Client: The target is a four helix bundle protein from Candidatus Roizmanbacteria.

Target sequence: MYRFENLIVWNKSLEVVKKIYLFSEKLNDFALKDQLRRAATSVPINIAEGSGAEKDKEFKRYLYISRKSLFETLACLKIIKLLYKKEDKTIEEKINEVGKLLNGLIKKVKLSV

Starting minibinder: MVKFSKRAREFLEIAEELFAFMRDLADDYDDGDEDDEEFLREAFDSVRRILIRNFKRVTGDEDEVRDFREEFKSKSEEALS

In silico complex, binder last:
């Protein structure tokens, strides 16, 4: 089992990815669908990449990139709701949870001097 | 000064909500790290690009897209200050 598989935030971000793929399956706006899916999958990928980094500074950088991708995911969801009146509040709730977990992890990494 | 269409105003409202959420989330764990502020700025820029790209796809009014970009810059600067 890889170390990142024990991270709660990584597992929660996979739940977001799964929900995003199901949510966007029948979306016909392919540009926005692609933007959304790329942003969502980048979240767990950057957490995993950071967890393999040799230095905490590198880990922190990957966690910030992951947080940026989470914000991009939310932006795409807001646009989809505006344009197509399609939303799933449980996804937005999970995004908020992942965001808080990411910040907690970033803070822990910063304190590891 | 600039009259925005209903569609443009709807995108601007999304921007305000997102920037406020992003700032609030970042501030919960702020320890004065300069890296945190720079990464937040980059996140604002990325979200801004997503919003502008999609507004451009649905409007087709190049003058309104230009004015929209300027308003976004102002709103992101307010959220970052």
């Amino acid at each position: 089992m890889y170390r990142f598989e024990n991270l709660i935030v990584w597992n929660k971000s996979l739940e977001v990815v799964k929900k995003i793929y199901l949510f966007s399956e029948k979306l016909n706006d392919f540009a926005l669908k692609d933007q959304l899916r790329r942003a969502a999958t980048s979240v767990p990928i950057n957490i995993a990449e950071g967890s393999g980094a040799e230095k905490d500074k590198e880990f922190k950088r990957y966690l910030y990139i992951s947080r940026k991708s989470l914000f991009e995911t939310l932006a795409c969801l807001k646009i989809i709701k505006l344009l197509y009146k399609k939303e799933d509040k449980t996804i937005e709730e999970k995004i908020n949870e992942v965001g808080k977990l990411l910040n907690g992890l970033i803070k822990k990494v910063k304190l590891s001097v | 000064m600039v009259k925005f269409s209903k569609r443009a105003r709807e995108f601007l409202e999304i921007a305000e909500e997102l920037f406020a959420f992003m700032r609030d989330l970042a501030d919960d764990y702020d320890d004065g790290d300069e890296d945190d502020e720079e990464f937040l700025r980059e996140a604002f820029d990325s979200v801004r690009r997503i919003l502008i790209r999609n507004f451009k796809r649905v409007t087709g009014d190049e003058d309104e897209v230009r004015d929209f970009r300027e308003e976004f810059k102002s709103k992101s600067e307010e959220a970052l200050s």

Consultant: All structures and binding outcomes here are computed predictions, not measurements.

Client: What does Leu18→Glu + Leu25→Glu + Leu51→Ala do to the binder?

Consultant: It ranks lower than the starting design. On the binder's first helix, Glu18 still lies against the target's Leu74, Ala75 and Lys78, but brings a charge to a largely nonpolar patch. Glu25 hydrogen-bonds to the target's Asn103 but loses leucine's packing with Phe71, Gly99 and Lys100. On the second helix, Ala51 hardly reaches the target's Ile79. Poorer hydrophobic contact probably explains the drop, though no single swap can be blamed.

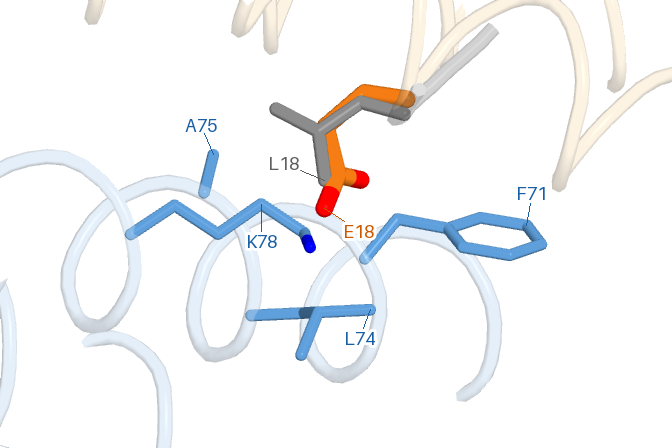
Leu18→Glu near the target's Phe71, Leu74, Ala75 and Lys78, with the old side chain gray, the new one orange and target residues blue. Throughout, dashed lines are the polar contacts of just the one model drawn; a bond that most other predictions lack is treated as absent in the text.

Client: What about Tyr29→Ser + Glu42→Asp + Val47→Ile?

Consultant: The predicted effect is neutral. In the binder's loop, Ser29 only grazes the target's Asn103, where tyrosine rested. On the second helix, Asp42 gains a salt bridge with the target's Lys68, and Ile47 keeps Phe71 while trading Ala75 for Glu72. The binder's Asp36 loses its hydrogen bond to the target's Tyr64, so small gains and losses may cancel.

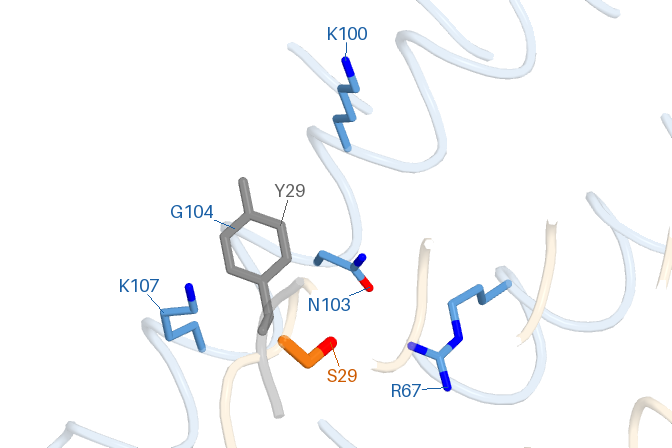
Tyr29→Ser with the target's Arg67, Asn103 and Lys107.

Client: How does Ile14→Asp + Met22→His + Arg57→Trp fare?

Consultant: It ranks far lower, and the binder cannot be placed reliably, so only the old contacts offer clues. On the first helix, Ile14 lay against the target's Lys78 and Leu82, and Met22 against Phe71. On the second, Arg57 paired with the target's Asp29. Making two hydrophobic contacts polar while removing a salt bridge is plausibly too much at once.

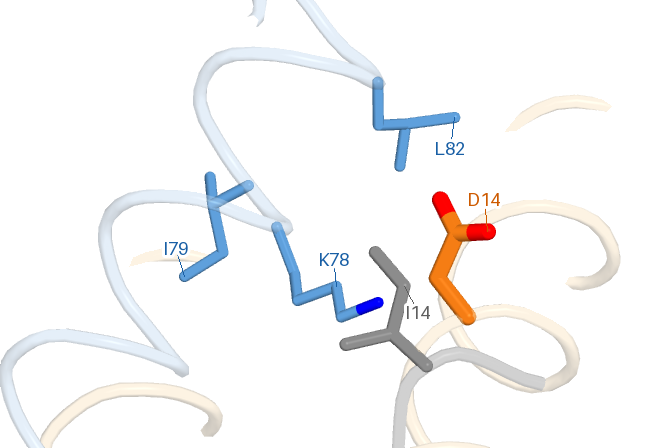
Ile14→Asp, laid onto the earlier design's pose, beside the target's Lys78, Ile79 and Leu82.

Client: And Leu18→Ala + Met22→Phe + Val47→Phe?

Consultant: The predicted effect is negative. Ala18 loses the target's Leu74, Ala75 and Lys78, and Phe47 takes them over from the other helix, leaving Phe71. Phe22 touches the target's Phe71 and Leu74, but the binder's Phe21 comes off Phe71, and the backbone of Leu25 lets go of Asn103. I infer that moving bulk around disturbs the fit, even when every side chain stays hydrophobic.

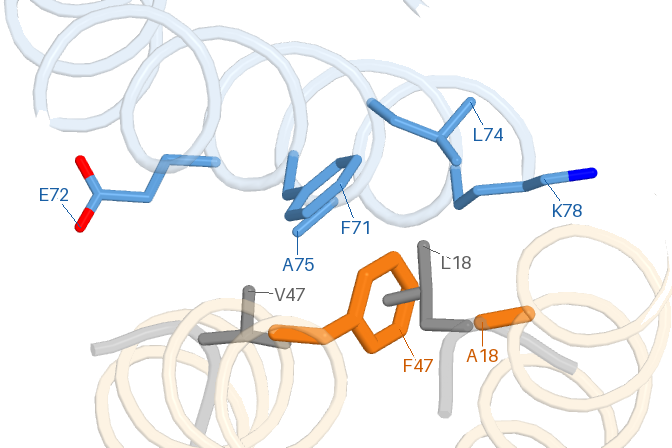
Val47→Phe and Leu18→Ala with the target's Phe71, Leu74, Ala75 and Lys78.

Client: What happens with Phe39→Trp + Leu40→Gln + Arg53→Asn, all on the second helix?

Consultant: The ranking stays about level. Trp39 keeps phenylalanine's contacts with the target's Arg61 and Tyr64 and adds Ile65, while the binder's Val47 slips off the target's Ala75. Binder positions 40 and 53 make glancing contact at most, before or after. Position 39 seems to have room for a larger ring, with no evident benefit.

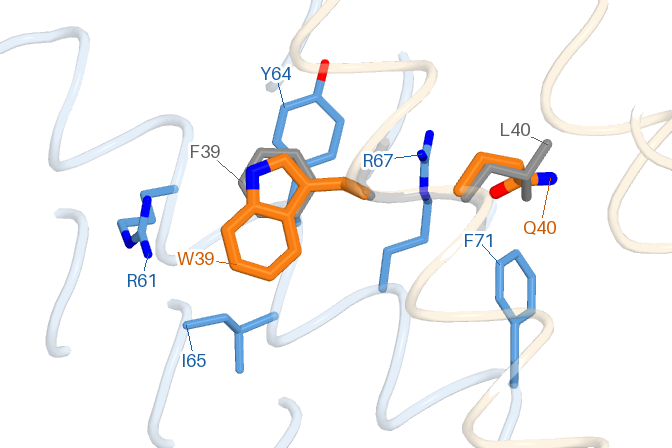
Phe39→Trp and Leu40→Gln near the target's Arg61, Tyr64, Ile65 and Arg67.

Client: Where does Glu10→Asp + Tyr29→Asn + Arg53→Tyr land?

Consultant: About even with the parent sequence. Asp10, on the first helix, touches the target's Leu82 as glutamate did. Asn29 keeps the loop against the target's Asn103 and adds Lys107, while Tyr53 only brushes Ala31 and Gln35. These look like peripheral positions that accept varied side chains.

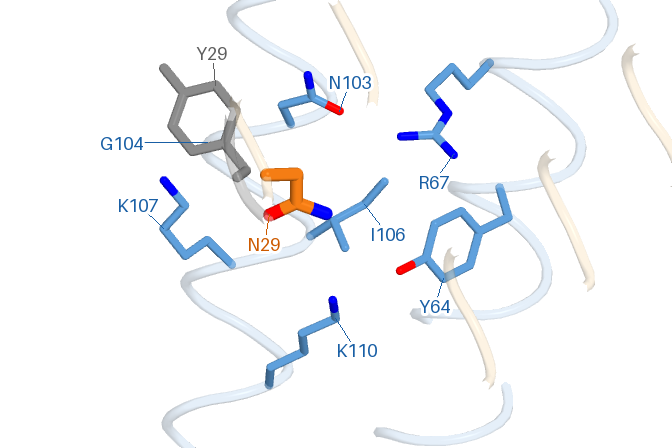
Tyr29→Asn with the target's Asn103, Lys107 and neighboring residues.

Client: What comes of Glu10→Gln + Tyr29→Trp?

Consultant: Essentially no change in rank. Gln10 still meets the target's Leu82, so the charge there appears dispensable. Trp29 loses tyrosine's contact with the target's Asn103 and finds no lasting replacement. With serine and asparagine also tolerated, binder position 29 probably contributes little.

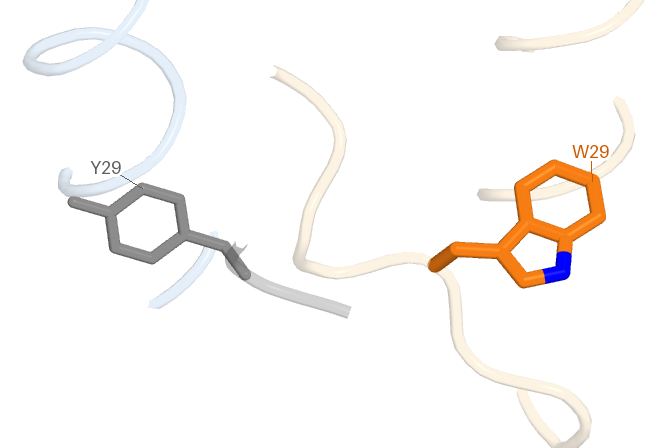
Tyr29→Trp, with the old binder laid onto the new pose and no target residue close enough to draw.

Client: How about Ile50→Gly + Leu51→Phe + Asn54→Phe?

Consultant: This variant ranks lower. Gly50 gives up isoleucine's packing with the target's Glu72 and Cys76, and glycine tends to destabilize a helix. Phe51 adds the target's Ala75 to Ile79, and Phe54 reaches Leu32 but forfeits asparagine's hydrogen bond to Gln35. The binder's Phe11 and Val58 also lose the target's Ile79 and Leu83, respectively, so the new rings may crowd out their neighbors.

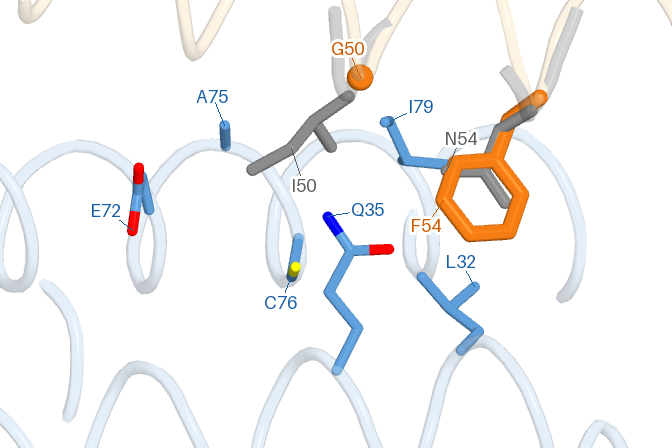
Asn54→Phe and Ile50→Gly with the target's Leu32, Gln35, Glu72, Cys76 and Ile79.

Client: What does Leu18→Met + Leu25→His + Ala26→Thr give?

Consultant: The predicted effect is positive, and this becomes the parent sequence. Flexible Met18 keeps leucine's partners and extends to the target's Phe71. His25 preserves the packing with the target's Phe71, Gly99 and Lys100 and adds hydrogen bonds to Asn96, while its backbone bonds to Arg67. In the loop, Thr26 settles against the target's Arg67 and Phe71, where alanine made little contact.

The binder's Asp27 and Asp28 gain salt bridges with the target's Lys107 and Arg67, respectively, though Asp33 loses Lys110. A ring that both packs and hydrogen-bonds plausibly suits this partly polar site, but the credit belongs to the swaps together.

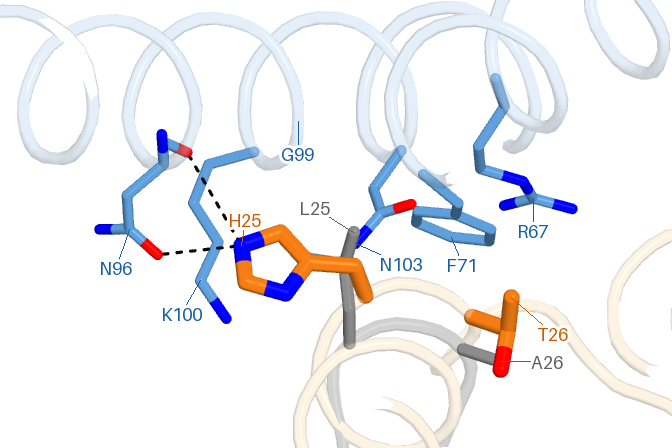
Leu25→His and Ala26→Thr among the target's Arg67, Phe71, Asn96, Gly99, Lys100 and Asn103.

Client: From there, what about Ser46→Gly + Ile50→Val + Arg53→Asp?

Consultant: It ranks about the same, so the parent sequence stays. Gly46 loses serine's hydrogen bond to the target's Glu72 and most of its contact with Lys68. Val50 retains the target's Gln35, Glu72 and Cys76 and adds Ala75, while Asp53 engages nothing consistently. The serine's bond appears expendable, at least in this combination.

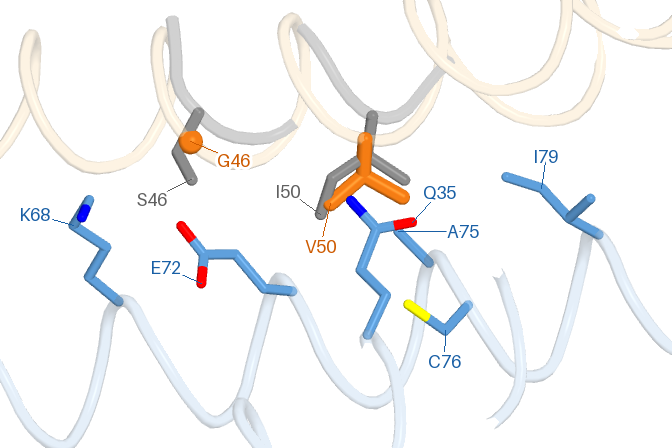
Ile50→Val and Ser46→Gly near the target's Gln35, Lys68, Glu72, Ala75 and Cys76.

Client: And Gly32→Leu + Ile50→Val?

Consultant: This one ranks higher and is carried forward as the parent sequence. The contacts don't explain why. Loop position 32 has no lasting target contact either way, and Val50 keeps the target's Gln35 and Glu72 but loses Cys76. The backbone bond to the target's Asn103 passes from the binder's His25 to Asp27, and Thr26 loosens from Arg67 and Phe71. Leucine might restrict the loop's flexibility, but that is conjecture, and Val50's share is unknown.

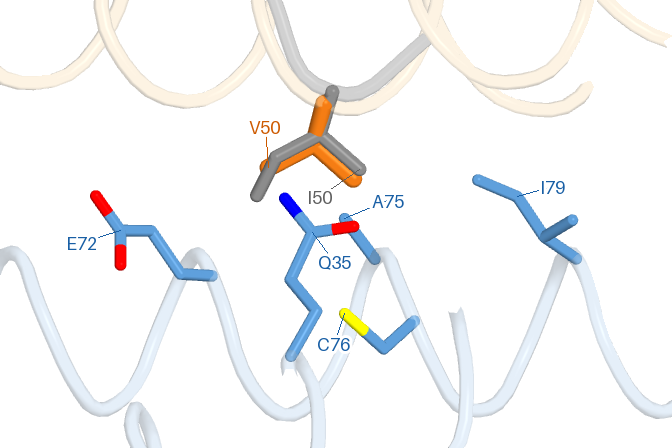
Ile50→Val beside the target's Gln35, Glu72 and Cys76.

Client: What is the result of Phe21→Trp + His25→Lys + Asp27→Ser?

Consultant: The predicted effect is strongly negative. On the first helix, Trp21 keeps the target's Phe71 and Leu74 and hydrogen-bonds to Asn96, but loses Ile95. Lys25 sheds histidine's packing and hydrogen bonds, and puts a positive charge near the target's Lys100. Ser27 drops the salt bridge to the target's Lys107 and the backbone bond to Asn103. Losing neighboring anchors together probably accounts for the size of the fall.

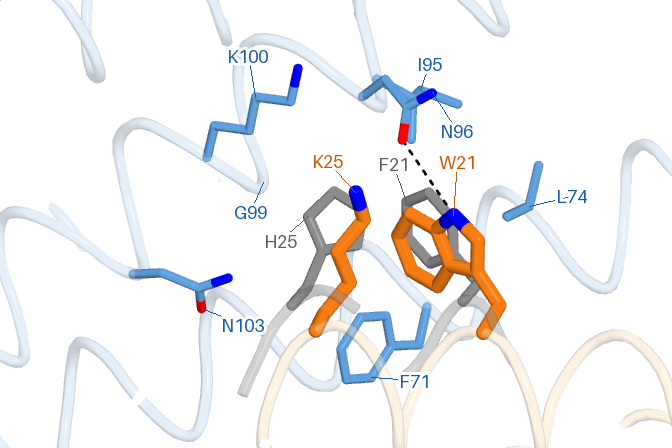
His25→Lys and Phe21→Trp with the target's Phe71, Ile95, Asn96 and Lys100.

Client: How does Arg7→His + Thr26→Arg compare?

Consultant: It ranks below the parent sequence, though the direct contacts say little. Arg7, on the first helix, only skimmed the target's Leu82 and Leu83, and His7 loses even that. Arg26 grazes the target's Asn103, whose backbone partner reverts from the binder's Asp27 to His25. Arginine may be unwelcome so close to the target's Arg67.

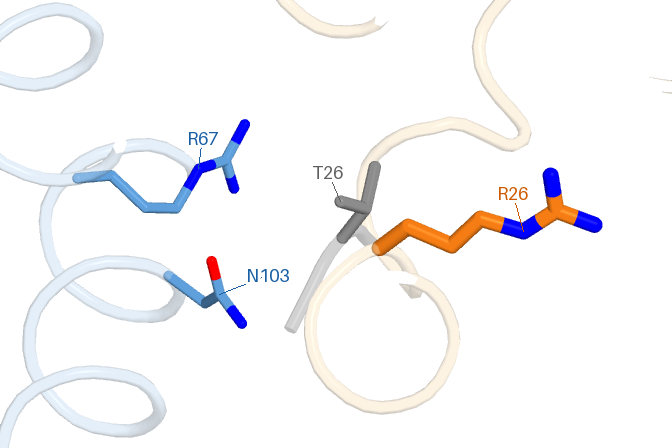
Thr26→Arg near the target's Arg67 and Asn103.

Client: What about Asp24→Glu + Ala43→Ser?

Consultant: The predicted effect is negligible. Late in the first helix, Glu24 loses the backbone hydrogen bond to the target's Lys100. On the second, Ser43 stays against the target's Phe71 but leaves Lys68. Serine is nearly as small as alanine, which may be why it fits.

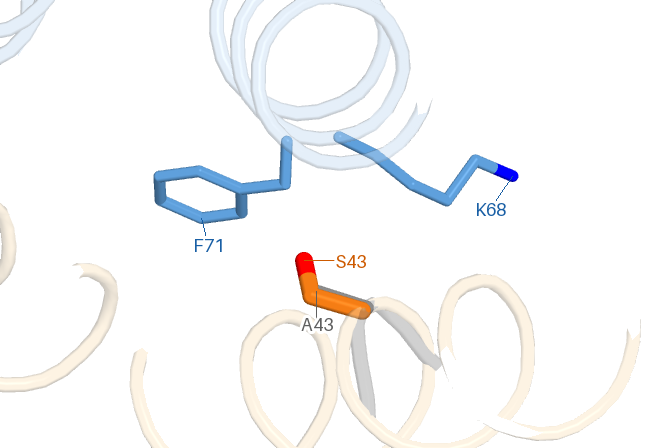
Ala43→Ser beside the target's Lys68 and Phe71.

Client: And Glu10→Gly + Ile14→Val + Glu17→Gln, along the first helix?

Consultant: The rank hardly moves. Gly10 scarcely meets the target's Leu82, and Val14 keeps Lys78 while losing Ile79 and Leu82. Gln17 replaces the salt bridge to Lys78 with a hydrogen bond. Set against the variant with Asp14, this hints that nonpolar character matters more than size at position 14, though both came with other swaps.

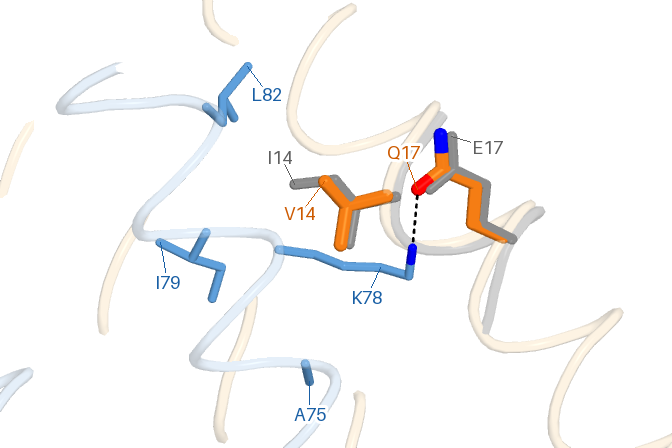
Ile14→Val and Glu17→Gln with the target's Lys78, Ile79 and Leu82.

Client: What does Phe39→Tyr + Val65→Thr do?

Consultant: It ranks level with the parent sequence. Tyr39 lies against the target's Arg61 and Tyr64 just as phenylalanine did, so the ring seems to do the same job with a hydroxyl attached. Position 65, on the binder's third helix, stays clear of the target with either residue.

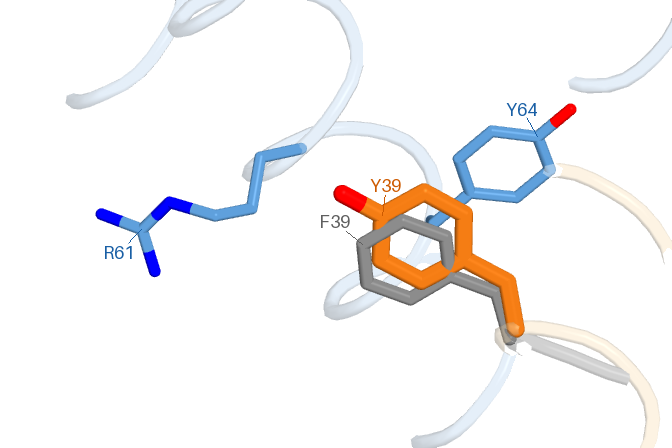
Phe39→Tyr against the target's Arg61 and Tyr64.

Client: Which design is best overall?

Consultant: The one carrying Leu18→Met + Leu25→His + Ala26→Thr + Gly32→Leu + Ile50→Val. It ranks higher than the start, and its interface is predicted with confidence.

Final sequence: MVKFSKRAREFLEIAEEMFAFMRDHTDDYDDLDEDDEEFLREAFDSVRRVLIRNFKRVTGDEDEVRDFREEFKSKSEEALS

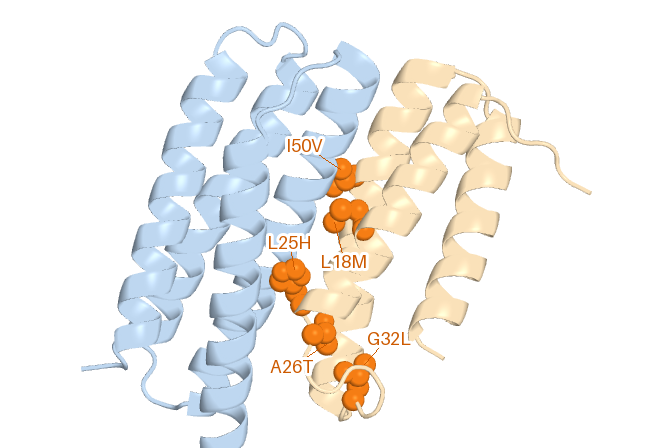
The final complex, with the target pale blue, the binder pale orange and side chains that differ from the start as orange spheres.

Client: So what does this target want from a binder?

Consultant: The predictions favor a snug hydrophobic face over the target's Phe71, Leu74, Ala75, Ile79, Leu82 and Leu83. The binder supplies it with Phe11, Ile14, Met18, Phe21 and Met22 on the first helix, and Ala43, Val47, Leu51 and Val58 on the second. They also favor histidine at binder position 25, packing on one side and hydrogen-bonding to the target's Asn96, and an acidic Asp27 facing Lys107. Any aromatic ring tried serves at 39, valine or isoleucine fits at 50, and Asn54 provides a hydrogen bond to the target's Gln35. Binder positions 10, 29 and 53 are permissive.

Since every variant combines swaps, the warnings are inferences. The predictions disfavor charges at binder positions 14, 18 and 25, arginine at 26, shrinking 18, 50 or 51 to alanine or glycine, and crowding 47, 51 or 54 with phenylalanine.